# Redesigning a nanobody against a putative pre-16S rRNA nuclease

Target, a putative pre-16S rRNA nuclease from unclassified Ignavibacteriota: MSKYKYKRIVCFDYGLKRIGFAVSDELHITVRPHRLFDATSKSLFDDILEELKLQNAGLIVIGQPIRYDGQSSEVLEAIENFREKLSAITKIDVTLYDENFSSKEAMSMMLANGKKKKDRRKKGNLDMTAAAVILRNFINENE

Starting nanobody, numbered sequentially along the chain: DVQLQASGGGSVQAGGSLRLSCVASQNLNDFEFLGWYRQVPGSQRERVALIYKDFINYAGSVEGRFTISRDNAKNSIYLQMNNLKPEDSAVYYCRADTIIFYWGQGTQVTVSS

Predicted complex (target, then binder):
Amino acid sequence: MSKYKYKRIVCFDYGLKRIGFAVSDELHITVRPHRLFDATSKSLFDDILEELKLQNAGLIVIGQPIRYDGQSSEVLEAIENFREKLSAITKIDVTLYDENFSSKEAMSMMLANGKKKKDRRKKGNLDMTAAAVILRNFINENE
Amino acid sequence: DVQLQASGGGSVQAGGSLRLSCVASQNLNDFEFLGWYRQVPGSQRERVALIYKDFINYAGSVEGRFTISRDNAKNSIYLQMNNLKPEDSAVYYCRADTIIFYWGQGTQVTVSS
Repeated sequence: MSKYKYKRIVCFDYGLKRIGFAVSDELHITVRPHRLFDATSKSLFDDILEELKLQNAGLIVIGQPIRYDGQSSEVLEAIENFREKLSAITKIDVTLYDENFSSKEAMSMMLANGKKKKDRRKKGNLDMTAAAVILRNFINENE
Repeated sequence: DVQLQASGGGSVQAGGSLRLSCVASQNLNDFEFLGWYRQVPGSQRERVALIYKDFINYAGSVEGRFTISRDNAKNSIYLQMNNLKPEDSAVYYCRADTIIFYWGQGTQVTVSS
């Protein structure tokens, strides 16, 4: 991880409709949910490129569900296409990270952070928190 | 209903050149990504070259030998392939993307030693 010192690590939790986005600090100590992207927007990649520049991103992590969890080939193909497009248009390293149970971990993180029941039921909060969980796990495993 | 028709494949000896063409059924400016991919049997399709606005990306194995280009007036994408190697033998596919992506039919390129 010293290669990315003083640049944020960012994480996408890709979905066919919504993409959760989380960021670390520049020393890779903390992670936080940051925003959602609309996966169906015609401006999606422009919006992502602008955000990556704003965050001074040095590494892009994309969550990939473990195949044995019943994930459809449509989502897995879409994730690979997303990774491929990002790697083609940025100079930022892009990596896939195998993750498991991210929605359950996101709910646990929201409960631990004291989020209200109303906020926990918003689909967007779960997606952004899932991206943060993926990023936390990635950083812990790559310390 | 986007249609992409790729052509220009064939057989050539190592060191030779080929030019692939792909004609789209609509204006190329309707697409965000335009590209050429290739596939050998038993493997996944791999990116050869891709255009996103003013960005052009090449796979490392073809950089300096292949050139992607577009002609908006003809709704066409091209791949000029120079100094071909046996390793370049594959079925080549053009691809055009919006929110969803479209593939052309493949065109076979065979490079003999």

All structures and binding effects here are computed predictions, not measurements.

## Variant 1: Y52I/K53F/F101I

Predicted binding with Y52I/K53F/F101I is far weaker than for the starting design, which remains the incumbent. Originally, CDR2's Tyr52 rests against target Phe45 and Ile89 and hydrogen-bonds to Asp46, which also forms a salt bridge with binder Lys53. CDR3's Phe101 lies against target Glu77 and Asn81. The variant has no reliable pose, perhaps because both partners of Asp46 become nonpolar.

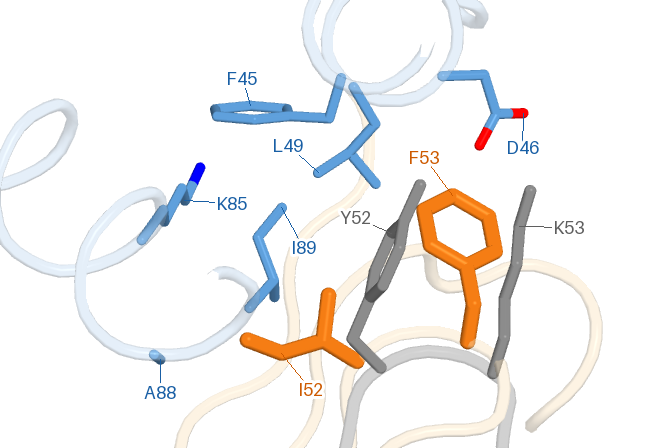
Y52I and K53F overlaid on the earlier pose near Phe45, Asp46 and Ile89, with old side chains gray, new ones orange and target residues blue. Dashes in these pictures mark polar contacts in a single prediction; the description keeps to bonds found in a majority of the models.

## Variant 2: K53R/I99T/F101Q

K53R/I99T/F101Q strengthens predicted binding and becomes the incumbent. Arg53 keeps the salt bridge to target Asp46. In CDR3, Thr99 only grazes target Thr40, while Gln101 replaces ring packing with a hydrogen bond to target Asn81, plausibly a better match for that polar side chain. Binder Arg95 also gains a salt bridge to target Glu84.

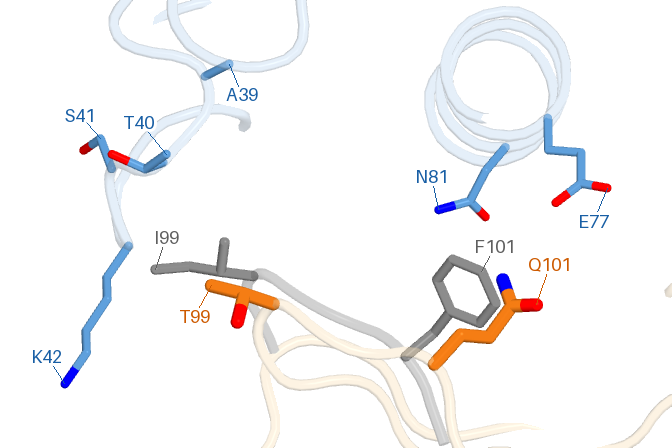
F101Q and I99T beside target Thr40, Glu77 and Asn81.

## Variant 3: F33L/F55Y/Q101H

F33L/F55Y/Q101H makes predicted binding much weaker. In the incumbent, CDR1's Phe33 nestles against target Phe45, Lys85 and Ile89, and CDR2's Phe55 also meets Ile89. The variant cannot be placed with confidence. Leucine may cover too little of this patch, though the change at Gln101 could matter too.

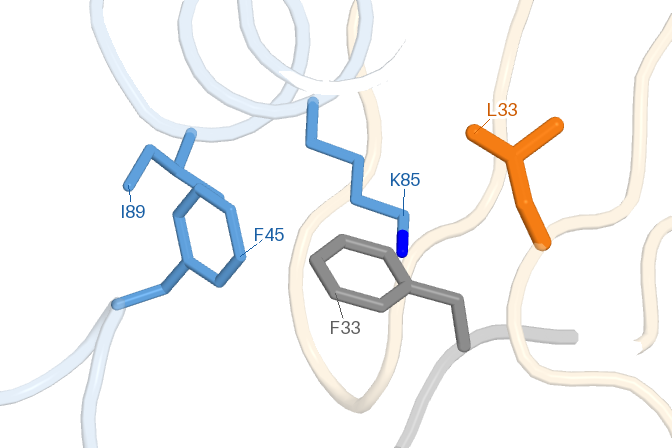
F33L near target Phe45, Lys85 and Ile89.

## Variant 4: F33Q/Y52K/Q101Y

With F33Q/Y52K/Q101Y, predicted binding is far weaker. The binder's two rings on target Phe45 and Ile89 give way to an amide and a positive charge, probably poor company for a hydrophobic surface. No dependable pose emerges.

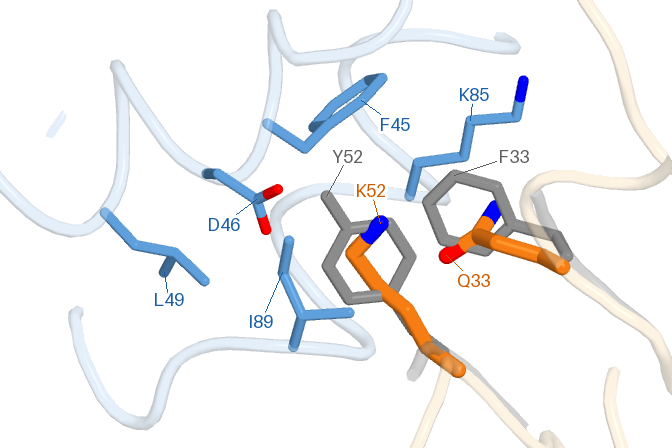
Y52K and F33Q overlaid on the earlier pose near target Phe45, Asp46 and Ile89.

## Variant 5: R53P/N57F/T99N

Predicted binding weakens sharply with R53P/N57F/T99N, and the pose becomes uncertain. Proline cannot reproduce Arg53's salt bridge to target Asp46. Nor can phenylalanine's ring supply the hydrogen bond that CDR2's Asn57 makes to the backbone of target Ala88.

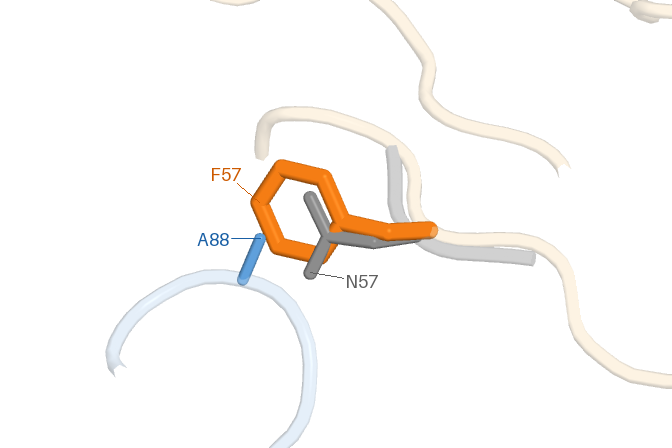
N57F overlaid on the earlier pose beside target Ala88.

## Variant 6: F33T/Y52H/R53Q

F33T/Y52H/R53Q is also much weaker in predicted binding, with no convincing pose. Threonine and histidine offer target Phe45 and Ile89 less hydrophobic surface than the old rings, and glutamine removes the charge facing target Asp46. Any of these could contribute.

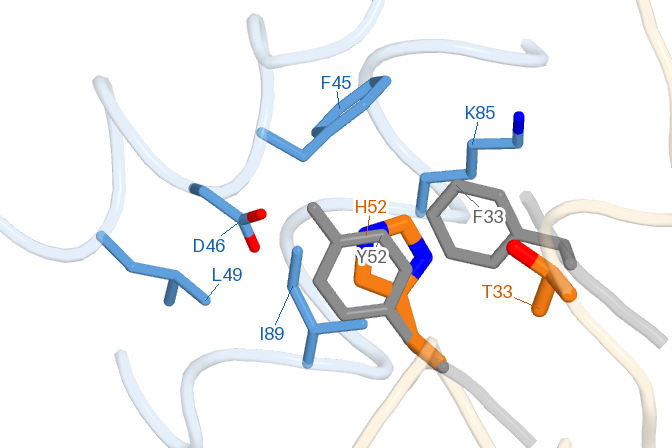
Y52H and F33T near target Phe45, Asp46 and Ile89.

## Variant 7: F33D/Y52N/N57W

For F33D/Y52N/N57W, predicted binding is far weaker and the docking unresolved. Aspartate could in principle pair with target Lys85, but it and Asn52 are ill suited to covering target Phe45 and Ile89. Tryptophan may also be too bulky beside target Ala88.

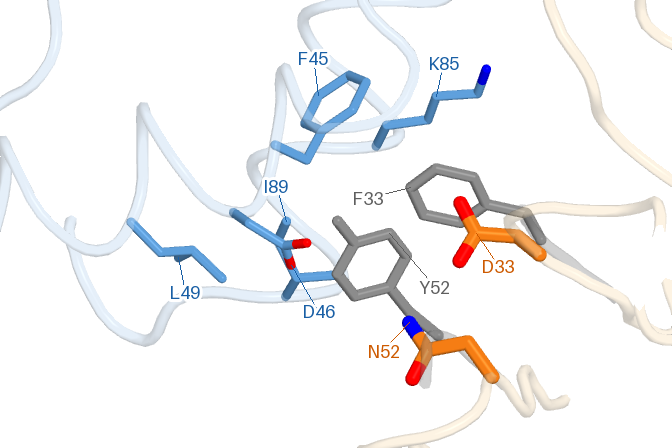
F33D and Y52N overlaid on the earlier pose near target Phe45, Lys85 and Ile89.

## Variant 8: L50V/R53Q/R95I

L50V/R53Q/R95I weakens predicted binding. CDR2's Val50 packs more closely on target Ala88 than leucine did, but Gln53 offers target Asp46 only a hydrogen bond. CDR3's Ile95 makes no steady contact, whereas arginine engaged target Asn81 and Glu84, albeit close to the like charge of Lys85.

The pose shifts, and binder Phe33 leaves target Phe45. The lost polar pairings probably outweigh the new packing.

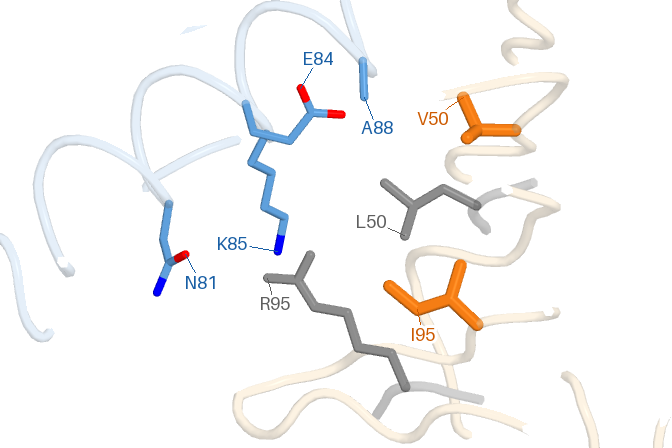
R95I and L50V near target Asn81, Glu84, Lys85 and Ala88.

## Variant 9: F33W/R95D

Predicted binding is weaker with F33W/R95D. Trp33 retains phenylalanine's contacts with target Phe45, Lys85 and Ile89, suggesting that another large ring can fit. Asp95 gives up arginine's bonds and merely brushes target Lys85, perhaps being too short to pair with it. Framework Tyr37 also loses its hold on target Glu84.

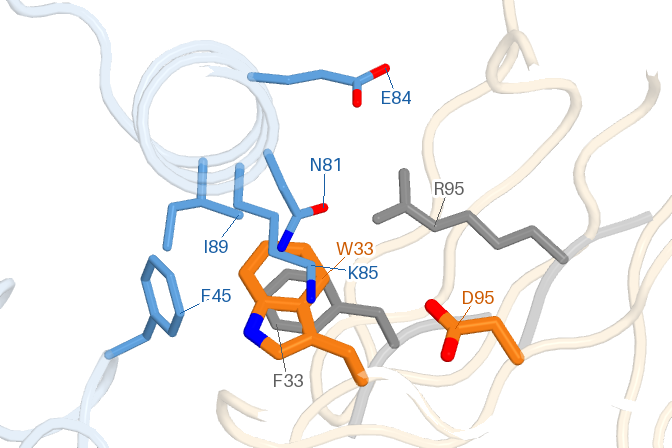
F33W and R95D near target Phe45, Glu84 and Lys85.

## Variant 10: F33M/F55W/N57Y

F33M/F55W/N57Y gives far weaker predicted binding and no trustworthy pose. Flexible methionine replaces the ring on target Phe45, while larger side chains arrive where Phe55 and Asn57 met target Ile89 and Ala88. Lost packing and crowding are both plausible.

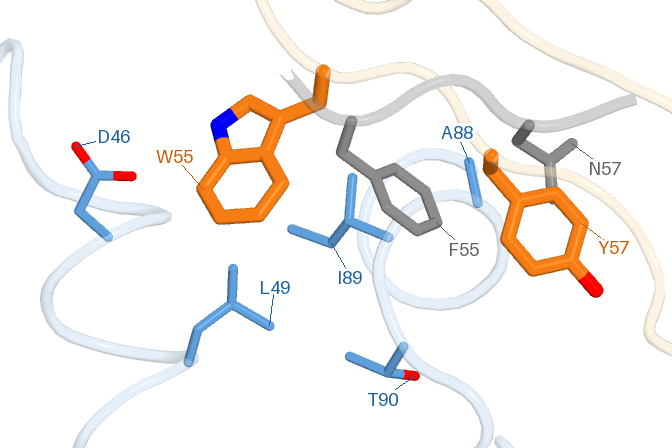
F55W and N57Y near target Ala88 and Ile89.

## Variant 11: F33M/F55L

Predicted binding is again much weaker with F33M/F55L. Both binder phenylalanines touched target Ile89, and although their replacements are hydrophobic, the pose is uncertain. Hydrophobicity alone seems insufficient, and a broad, flat ring may matter at one or both positions.

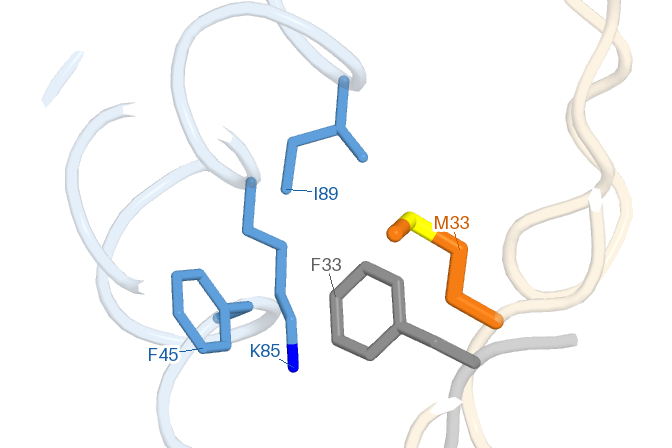
F33M beside target Phe45, Lys85 and Ile89.

## Variant 12: L50G/Y52R/F55E

L50G/Y52R/F55E greatly weakens predicted binding, leaving no settled pose. Glycine removes a side chain that only skimmed target Ala88. The other substitutions put charges where rings covered target Phe45 and Ile89, and burying those charges would likely be costly.

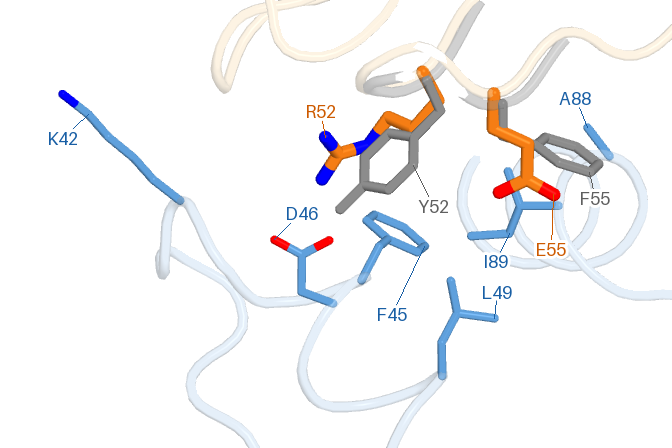
Y52R and F55E overlaid on the earlier pose near target Phe45, Asp46 and Ile89.

## Variant 13: Y52F/N57V/R95E

Y52F/N57V/R95E makes predicted binding far stronger and takes over as the incumbent. Phe52 gives up tyrosine's hydrogen bonds to target Asp46 but packs against Leu49 as well as Phe45 and Ile89. Val57 loses asparagine's hydrogen bond and only brushes target Ala88.

Glu95 trades arginine's bonds to target Asn81 and Glu84 for a salt bridge with Lys85, turning a likely repulsion into attraction with a longer reach than aspartate. CDR1's Glu32 also gains hydrogen bonds to the backbone of target Leu44 and Phe45. Better packing and charge matching may both help, but neither is tested alone.

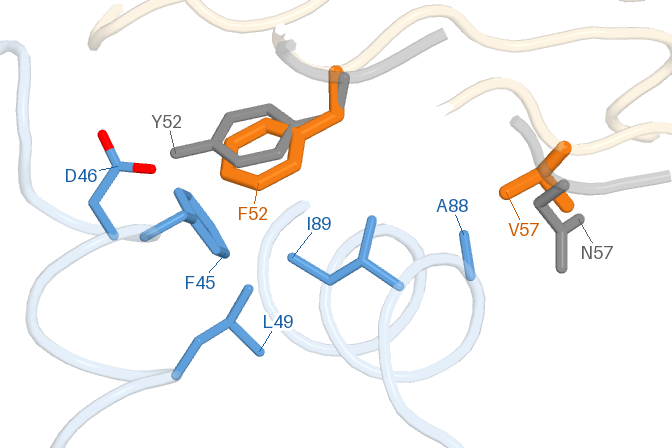
Y52F and N57V near target Phe45, Leu49, Ala88 and Ile89.

## Variant 14: F33I/R53P/T98S

With F33I/R53P/T98S, predicted binding is far weaker and no clear pose remains. Binder Phe33 loses its ring, and proline removes Arg53's bonds to target Asp46 and the Lys42 backbone. These seem likelier causes than the change at CDR3's Thr98, which hardly reaches Lys42.

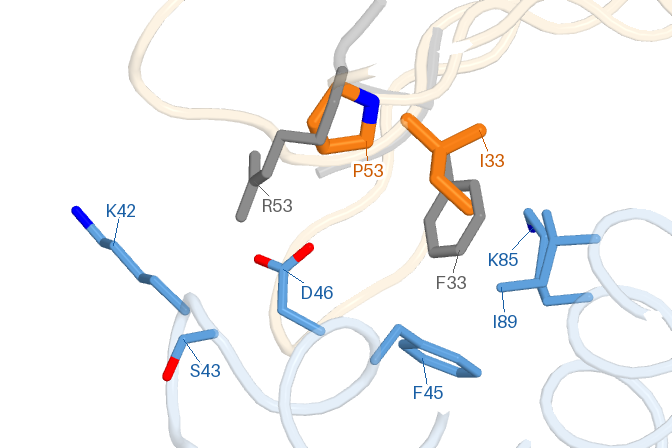
F33I and R53P overlaid on the earlier pose near target Lys42, Phe45 and Asp46.

## Variant 15: L50F/R53L/T98N

Predicted binding is much weaker for L50F/R53L/T98N, which has no reliable pose. Leucine at 53 cannot pair with target Asp46. Binder Leu50 packs against target Lys85 in the incumbent, so phenylalanine there might crowd the neighboring salt bridges.

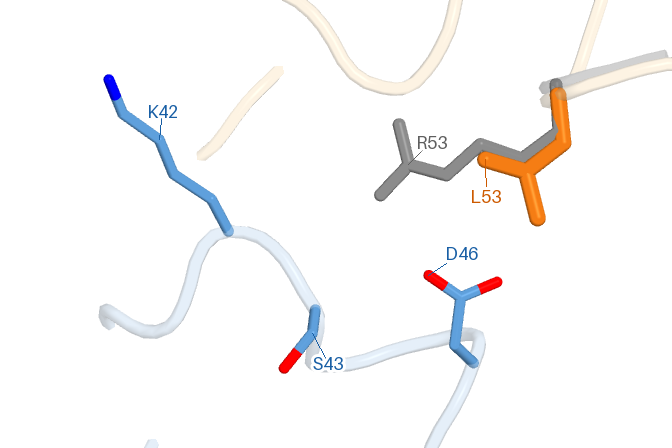
R53L overlaid on the earlier pose near target Lys42, Ser43 and Asp46.

## Variant 16: L50M/V57N/D97P

L50M/V57N/D97P weakens predicted binding considerably. Met50 contacts target Ala88 instead of Lys85, and Asn57, like valine, only skims Ala88. In CDR3, Asp97 had a hydrogen bond to target Asn81 and a salt bridge to Lys85, and proline makes neither. That is a plausible cause, though framework Tyr37 and Arg47 also lose some packing.

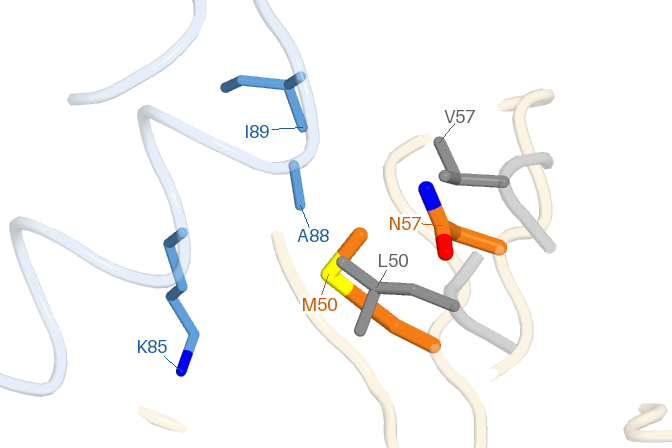
L50M and V57N near target Lys85, Ala88 and Ile89.

## Variant 17: F52M/R53Y/Q101T

F52M/R53Y/Q101T yields far weaker predicted binding, with the docking in doubt. It removes the ring against target Phe45, Leu49 and Ile89 and the charge facing Asp46. Threonine may also be too short to reach target Asn81 as Gln101 does.

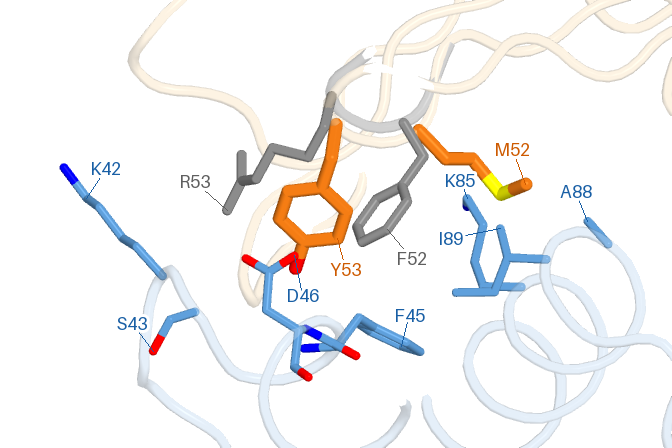
F52M and R53Y overlaid on the earlier pose near target Phe45, Asp46 and Ile89.

## Variant 18: E32T/V57P

Predicted binding is stronger with E32T/V57P, the new incumbent. Thr32 loses glutamate's hydrogen bonds to the target backbone and only grazes Lys42, but it removes a negative charge near target Asp46. Pro57 sits more snugly on target Ala88 than valine did. Relieved repulsion, closer packing or both may explain the gain.

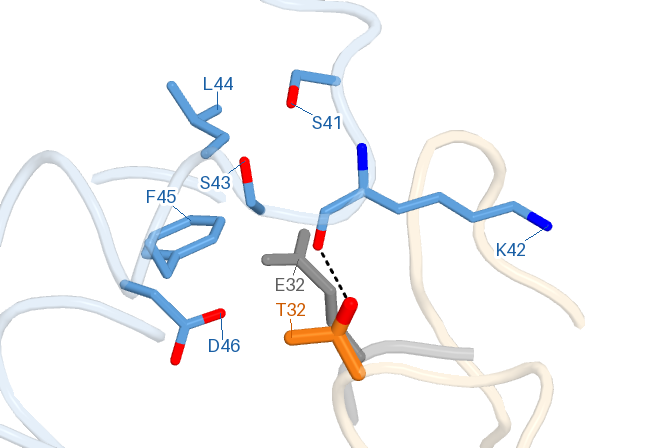
E32T near target Lys42, Leu44, Phe45 and Asp46.

## What this target wants from a binder

Variant 18 is the best design overall, carrying E32T/Y52F/K53R/N57P/R95E/I99T/F101Q. Its predicted binding is far stronger than the starting nanobody's, and its interface is modelled with confidence.

Final sequence: DVQLQASGGGSVQAGGSLRLSCVASQNLNDFTFLGWYRQVPGSQRERVALIFRDFIPYAGSVEGRFTISRDNAKNSIYLQMNNLKPEDSAVYYCEADTTIQYWGQGTQVTVSS

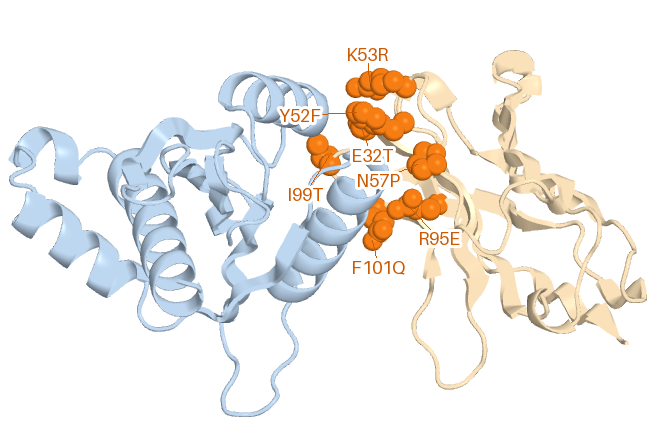
The final complex, with the target pale blue, the binder pale orange and side chains that differ from the start as orange spheres.

The predictions favor aromatic rings on the helical patch formed by target Phe45, Leu49 and Ile89, supplied by binder Phe33, Phe52 and Phe55. Beside target Ala88, they favor a compact residue such as Pro57.

Around that patch, they favor matched polar partners: binder Arg53 for target Asp46, Glu95 and Asp97 for Lys85, framework Tyr37 and Arg47 for Glu84, and Gln101 for Asn81.

They disfavor nonaromatic residues at binder position 33, smaller or charged ones at 52, uncharged ones at 53, large rings at 57, proline at 97 and possibly an acid at 32. Because every variant combines substitutions, these preferences are inferences from patterns rather than isolated effects.